# Editing a nanobody against a bacterial transposase

Our target is a bacterial protein containing an IS116/IS110/IS902 transposase C-terminal domain.

The target sequence: MQLNTELTREKNRRHAAEFGGARADVIAHDIEINIGHLERRIERMHDSGLKLVRGVPALATKLAHLVSAKGIAETSAMRLLAELLVLPDDLAAPQWVAHAGLDPRPYDSGTSVHRPRRISKVGNRHLRAALYIPALVAIQYEPNVKAFYNKLVTAGKKPMQAVVAVMRKLLHAIWGMLKHDQDFDGEKFFKIATKNA

Our starting binder, a nanobody: EVQLVESGGGVVQPGGSLRLSCAASGSIFDLAIPAWYRQAPGKQRELVALIYDDIPIFSADSVKGRFTISRVNAKDTVYLQMNSLRPEDTALYYCYMVYDDGDGFKEYWGQGTLVTVSS

The site is mostly helical, spanning target residues Thr75 to Arg79, Arg125 to Tyr141, and Met160 to Met167. Numbering runs sequentially along each chain, without an antibody scheme.

Every structure here is computed, and every verdict on binding is a prediction from a modelled interface. Each design edits the best binder so far, which we call the incumbent.

## Tyrosine 99 to threonine, phenylalanine 105 to methionine

With these edits, the binder is predicted to grip the target better, and it becomes the incumbent. Both sit in CDR3, the third binding loop. Position 99 has no steady contact either way. Met105 keeps phenylalanine's packing against target Tyr132, Met160 and Met167, but loses Val164. A flexible chain may suit this greasy patch, though the contacts don't explain the gain.

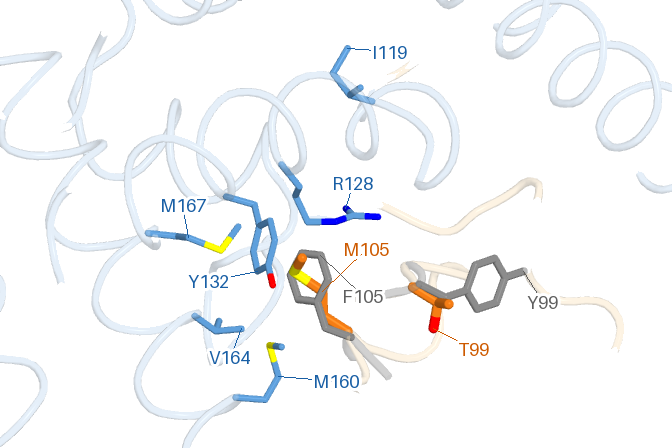
Phenylalanine 105 to methionine and tyrosine 99 to threonine near target Tyr132 and Met160, with old side chains gray, new ones orange and target residues blue. Dashes in these pictures mark polar contacts in a single prediction; the text counts only contacts that most of the models share.

## Valine 98 to methionine, lysine 106 to valine

If these edits go ahead, the incumbent is expected to remain the better binder, so we keep it. In CDR3, Val98 packs against target Tyr132 and Met160, while methionine keeps only Tyr132. Position 106 just grazes that Met160 in both versions. The lost packing may be the cost.

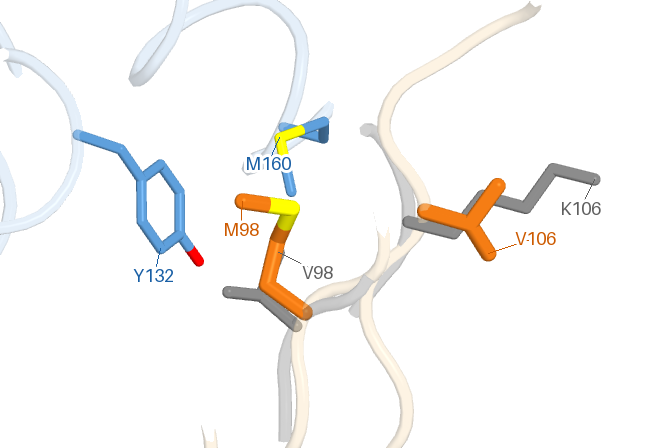
Valine 98 to methionine and lysine 106 to valine, with target Tyr132 and Met160.

## Phenylalanine 29 to serine, leucine 31 to isoleucine, isoleucine 57 to tyrosine, phenylalanine 58 to tyrosine

Under this variant, the predicted interaction is favoured, and all four edits carry forward. In CDR2, Tyr57 keeps isoleucine's packing on target Thr75 and Ile133, adds Ser76, and hydrogen-bonds to Arg79. Tyr58 still packs against target Val137 and Tyr141, and now hydrogen-bonds to the latter. Tyrosine plausibly suits such mixed surfaces by offering both ring and hydroxyl.

In CDR1, position 29 stays out of steady contact, while Ile31 rests on target Arg125 and His126, where leucine only brushed Arg125. Binder Asp30 and Asp53 gain salt bridges to target Arg125 and Arg79, respectively. We can't credit any single edit.

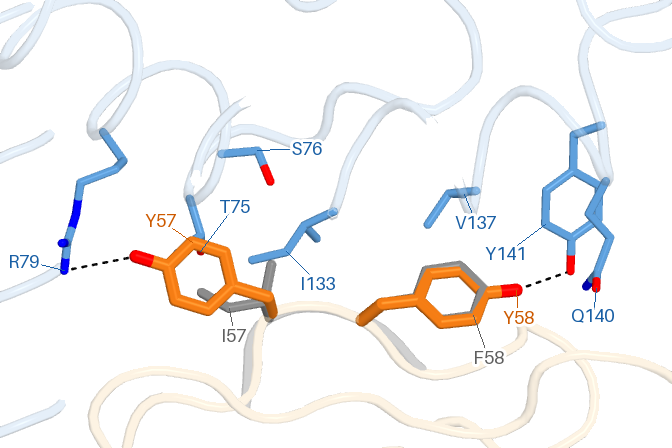
Isoleucine 57 and phenylalanine 58 to tyrosine near target Arg79 and Tyr141, with the old binder laid onto the new pose.

## Aspartate 54 to glycine, methionine 105 to leucine

Computed against the incumbent, this design is about flat for binding, and the incumbent stays. Position 54 in CDR2 has no steady partner before or after. Leu105 matches methionine's packing on target Tyr132, Met160 and Met167, suggesting that either aliphatic chain can serve.

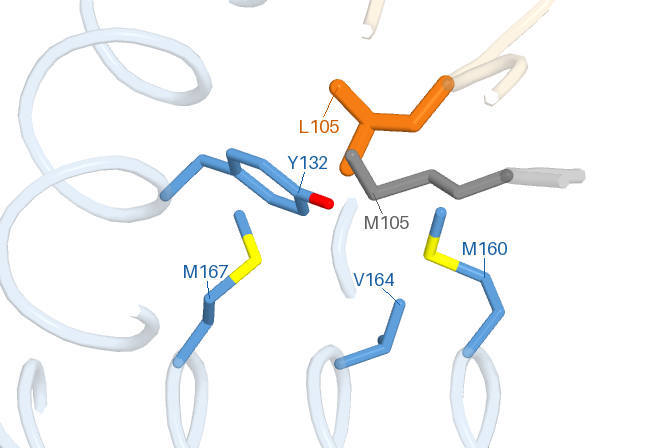
Methionine 105 to leucine, with target Tyr132, Met160, Val164 and Met167.

## Aspartate 30 to valine, isoleucine 55 to glycine

This variant is predicted to bind the target worse, so we drop it. Uncharged valine cannot keep Asp30's salt bridge to target Arg125, the likeliest cost, since position 55 has no steady contact either way. Binder Tyr57 also slips off target Thr75.

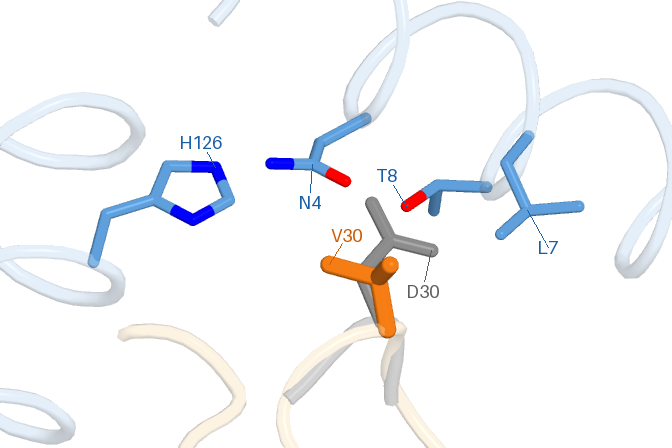
Aspartate 30 to valine, with target Asn4, Leu7, Thr8 and His126 and the old binder laid onto the new pose.

## Alanine 32 to asparagine, valine 98 to tryptophan

With this pair, the modelled grip improves, and we have a new incumbent. Val98 was packing only on target Tyr132, whereas tryptophan spans Ala129, Tyr132 and Met160. Binder Met105 trades target Tyr132 for Val164. Position 32 makes no steady contact, so the broad, rigid ring probably helps, covering surface that methionine did not.

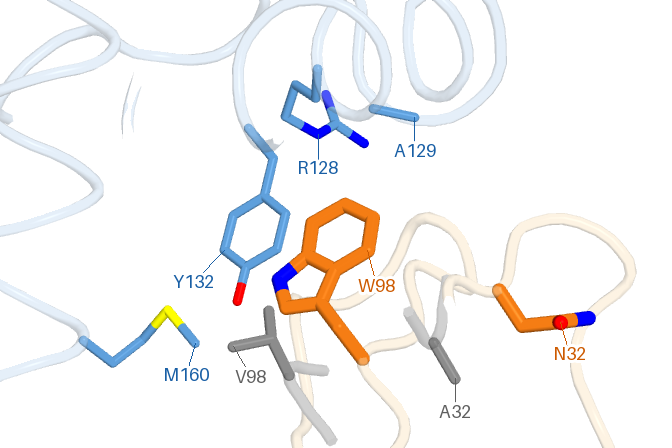
Valine 98 to tryptophan and alanine 32 to asparagine, with target Ala129, Tyr132 and Met160.

## Isoleucine 31 to tyrosine, tyrosine 96 to isoleucine

If we make these edits, the incumbent is predicted to be by far the better binder, and it stays. Tyr31 trades target His126 for Ala129 and hydrogen-bonds to the Arg125 backbone. But in CDR3, isoleucine loses Tyr96's hydrogen bond to target Tyr132, and binder Asp100 loses its backbone bond to target Arg125. Bonds gained elsewhere apparently don't compensate.

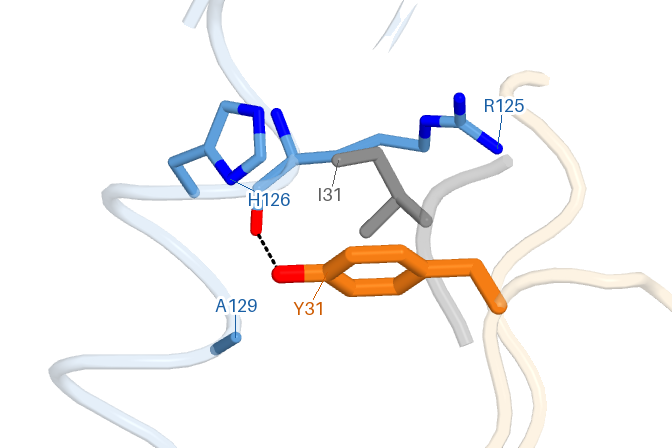
Isoleucine 31 to tyrosine, with target Arg125, His126 and Ala129.

## Isoleucine 33 to tyrosine, tyrosine 52 to tryptophan, tyrosine 96 to phenylalanine, aspartate 100 to serine

Under these edits, predicted binding is strongly disfavoured, and we discard them. No reliable pose emerges, so we can only inspect the old contacts. Ile33 packs against target Tyr132 and Ile133, and Tyr52 against target Arg79, Ala129 and Ile133. Larger rings might crowd both spots. Phenylalanine also lacks Tyr96's hydroxyl, and serine lacks the charge for Asp100's salt bridge to target Arg128.

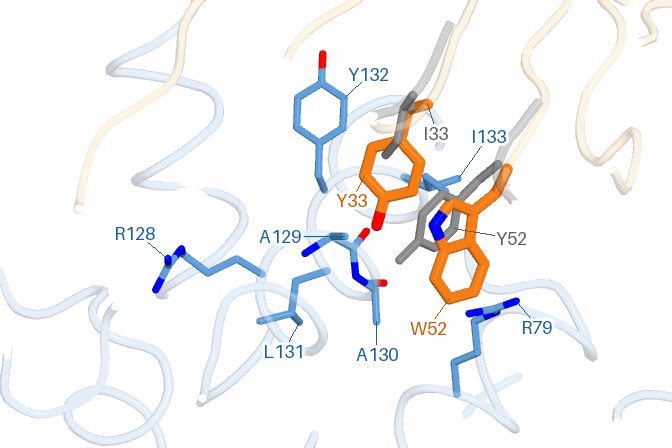
Isoleucine 33 to tyrosine and tyrosine 52 to tryptophan, laid onto the earlier pose near target Arg79, Tyr132 and Ile133.

## Aspartate 54 to glycine, tyrosine 57 to isoleucine, tyrosine 58 to asparagine, tryptophan 98 to valine

The computed outcome against the incumbent is strongly negative for binding, so nothing carries forward. The pose shifts. Gly54 grazes target Asn4, Ile57 only brushes target Ile133, Asn58 has no steady partner, and Val98 holds only target Tyr132. Removing three aromatic rings probably strips away too much packing.

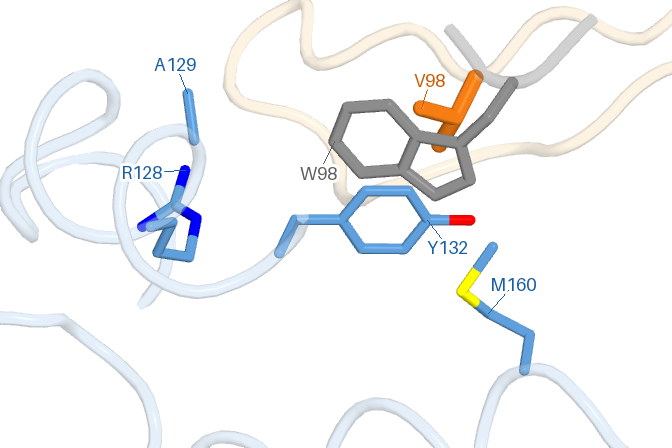
Tryptophan 98 to valine, with target Ala129, Tyr132 and Met160.

## Isoleucine 33 to threonine, aspartate 101 to serine

This variant is expected to bind far worse, and we set it aside. It yields no trustworthy pose. Asp101 in CDR3 was barely reaching target Arg125, so suspicion falls on Ile33 in CDR1. Smaller, polar threonine may cover target Tyr132 and Ile133 poorly.

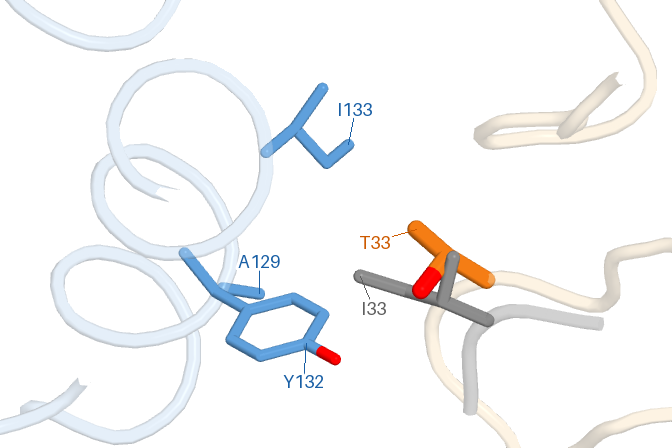
Isoleucine 33 to threonine, laid onto the earlier pose beside target Tyr132 and Ile133.

## Tyrosine 57 to isoleucine, methionine 105 to phenylalanine

With these two reversions, the predicted grip weakens, and the incumbent holds. In a shifted pose, Ile57 keeps target Ile133 and finds Leu136 and a backbone bond to Gln140, but abandons Thr75, Ser76 and Arg79. Phe105 keeps target Arg128 and Val164 while losing Met167. Either edit could be responsible.

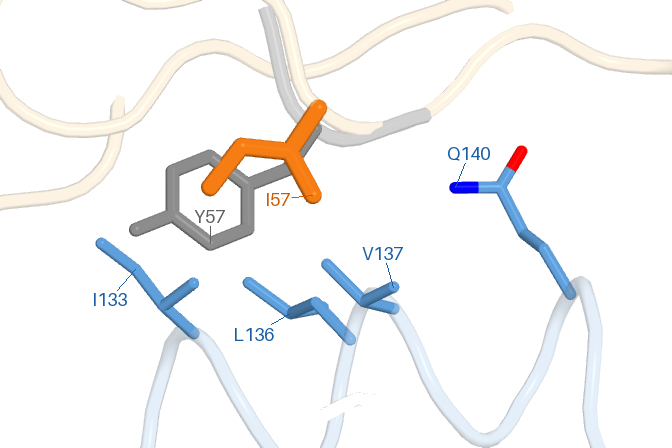
Tyrosine 57 to isoleucine near target Ile133, Leu136 and Gln140, with the old binder laid onto the new pose.

## Tyrosine 57 to isoleucine, tryptophan 98 to valine

If this pair goes ahead, the incumbent is again predicted to bind better, so it stays. Ile57 retains only target Ile133, and Val98 keeps target Tyr132 and Met160 but misses Ala129. The drop is smaller than when positions 54 and 58 changed too. Since glycine 54 seemed harmless earlier, we infer that Tyr58 matters.

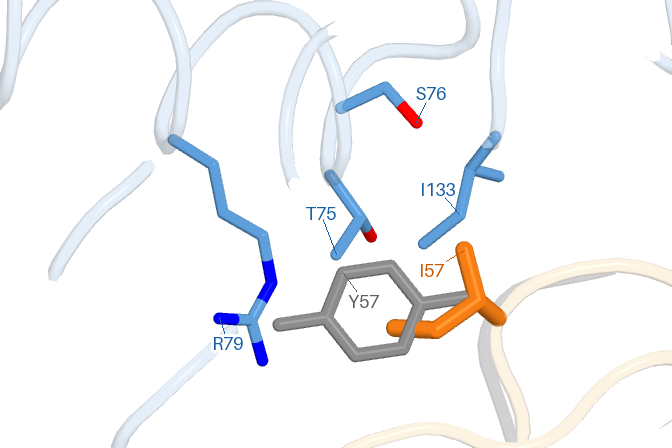
Tyrosine 57 to isoleucine, with target Thr75, Ser76, Arg79 and Ile133.

## Aspartate 54 to glutamate, tryptophan 98 to methionine, aspartate 100 to tyrosine, aspartate 103 to serine

Under this variant, the modelled interaction is heavily disfavoured, and we reject it. No pose is dependable. Asp54 had no steady partner and Asp103 only skimmed target Lys121. The likelier costs are Trp98's broad packing and Asp100's charge pairing with target Arg128.

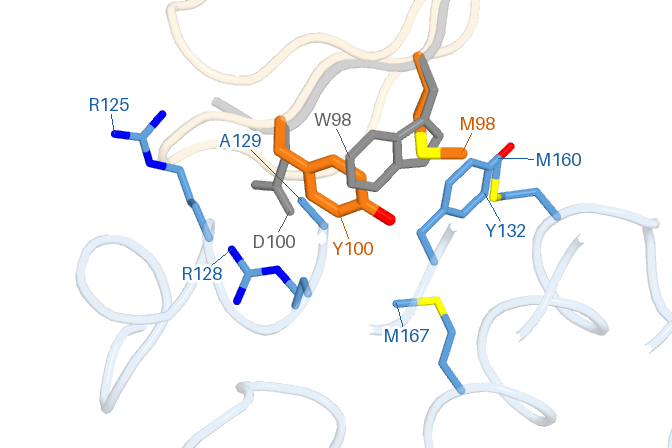
Aspartate 100 to tyrosine and tryptophan 98 to methionine, laid onto the earlier pose near target Arg128 and Tyr132.

## Tyrosine 96 to tryptophan, aspartate 100 to asparagine

Computed against the incumbent, this design is sharply negative for binding, and we leave it. Again the placement is uncertain. Asparagine keeps aspartate's shape but cannot form a salt bridge with target Arg128. Tryptophan is bulkier than Tyr96 and may miss its bond to target Tyr132. We can't separate the two effects.

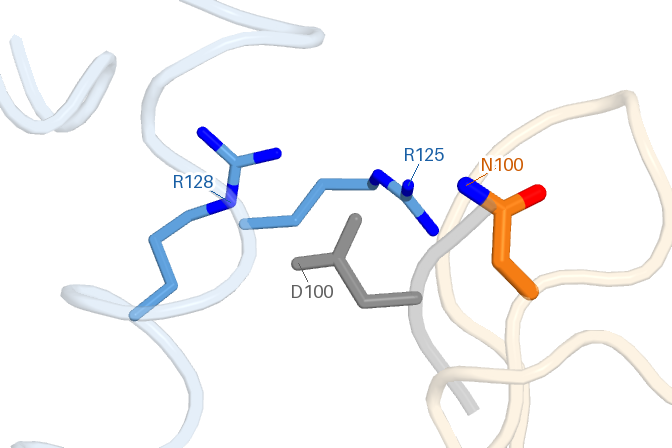
Aspartate 100 to asparagine, laid onto the earlier pose beside target Arg125 and Arg128.

## Tyrosine 57 to leucine, threonine 99 to glutamine

This variant binds worse in the prediction, and the incumbent remains. Leu57 touches only target Thr75, giving up Ser76, Ile133 and the hydrogen bond to Arg79. Position 99 still lacks a steady contact, which points to the missing tyrosine.

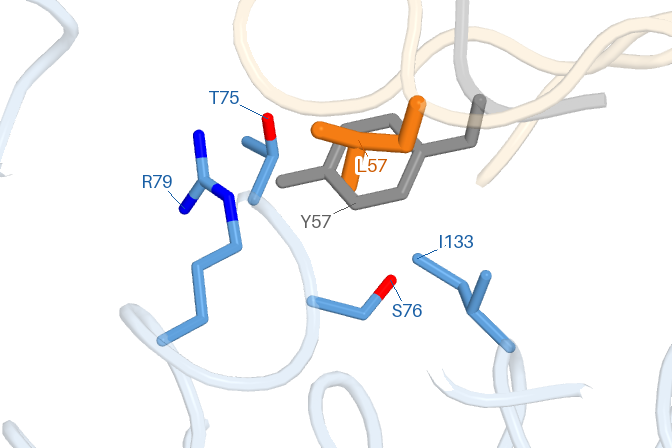
Tyrosine 57 to leucine, with target Thr75, Ser76, Arg79 and Ile133.

## Aspartate 53 to methionine, tyrosine 57 to glycine

With these CDR2 edits, the binder is predicted to grip far worse, so neither is kept. Met53 packs against target Arg79 but cannot replace aspartate's salt bridge, and Gly57 loses all of tyrosine's contacts. That arginine loses both polar partners, plausibly explaining the large drop.

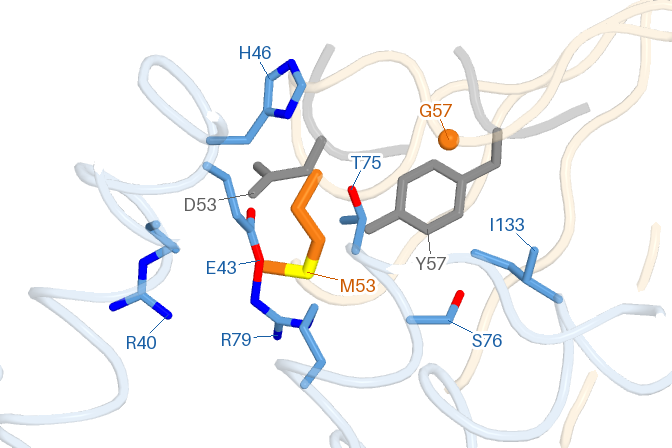
Aspartate 53 to methionine and tyrosine 57 to glycine, with target Thr75, Arg79 and Ile133.

## What this target wants

The best design overall is the one that introduced Asn32 and Trp98, while inheriting Ser29, Ile31, Tyr57, Tyr58, Thr99 and Met105. It is predicted to bind far better than the start, with a confidently modelled interface.

Its sequence: EVQLVESGGGVVQPGGSLRLSCAASGSISDINIPAWYRQAPGKQRELVALIYDDIPYYSADSVKGRFTISRVNAKDTVYLQMNSLRPEDTALYYCYMWTDDGDGMKEYWGQGTLVTVSS

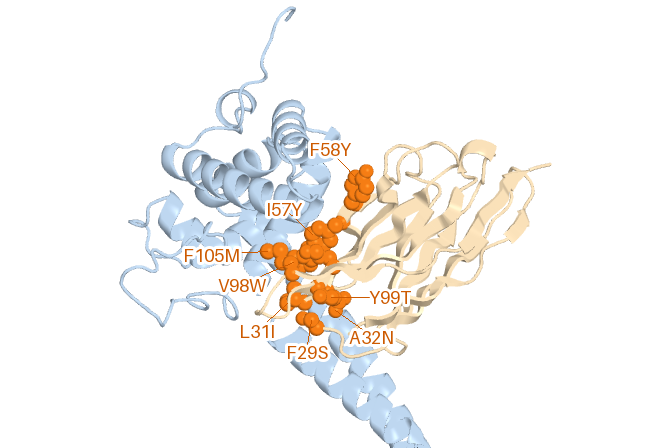
The final complex, with the target pale blue, the binder pale orange and side chains that differ from the start as orange spheres.

The predictions favour hydrophobic cover over the target's Tyr132, Ile133 and Met160, supplied by binder Ile33, Leu50, Tyr52 and Trp98. Methionine, or probably leucine, suits binder position 105 near target Met167. They favour tyrosines at binder positions 57, 58 and 96, hydrogen-bonding to target Arg79, Tyr141 and Tyr132, respectively. They also favour aspartates at 30, 53 and 100, paired with target Arg125, Arg79 and Arg128.

Edits came in groups, so these individual roles are inferences. Still, the predictions argue against neutralising those aspartates, shrinking the rings at 57, 58 and 98, or replacing Ile33 or Tyr96.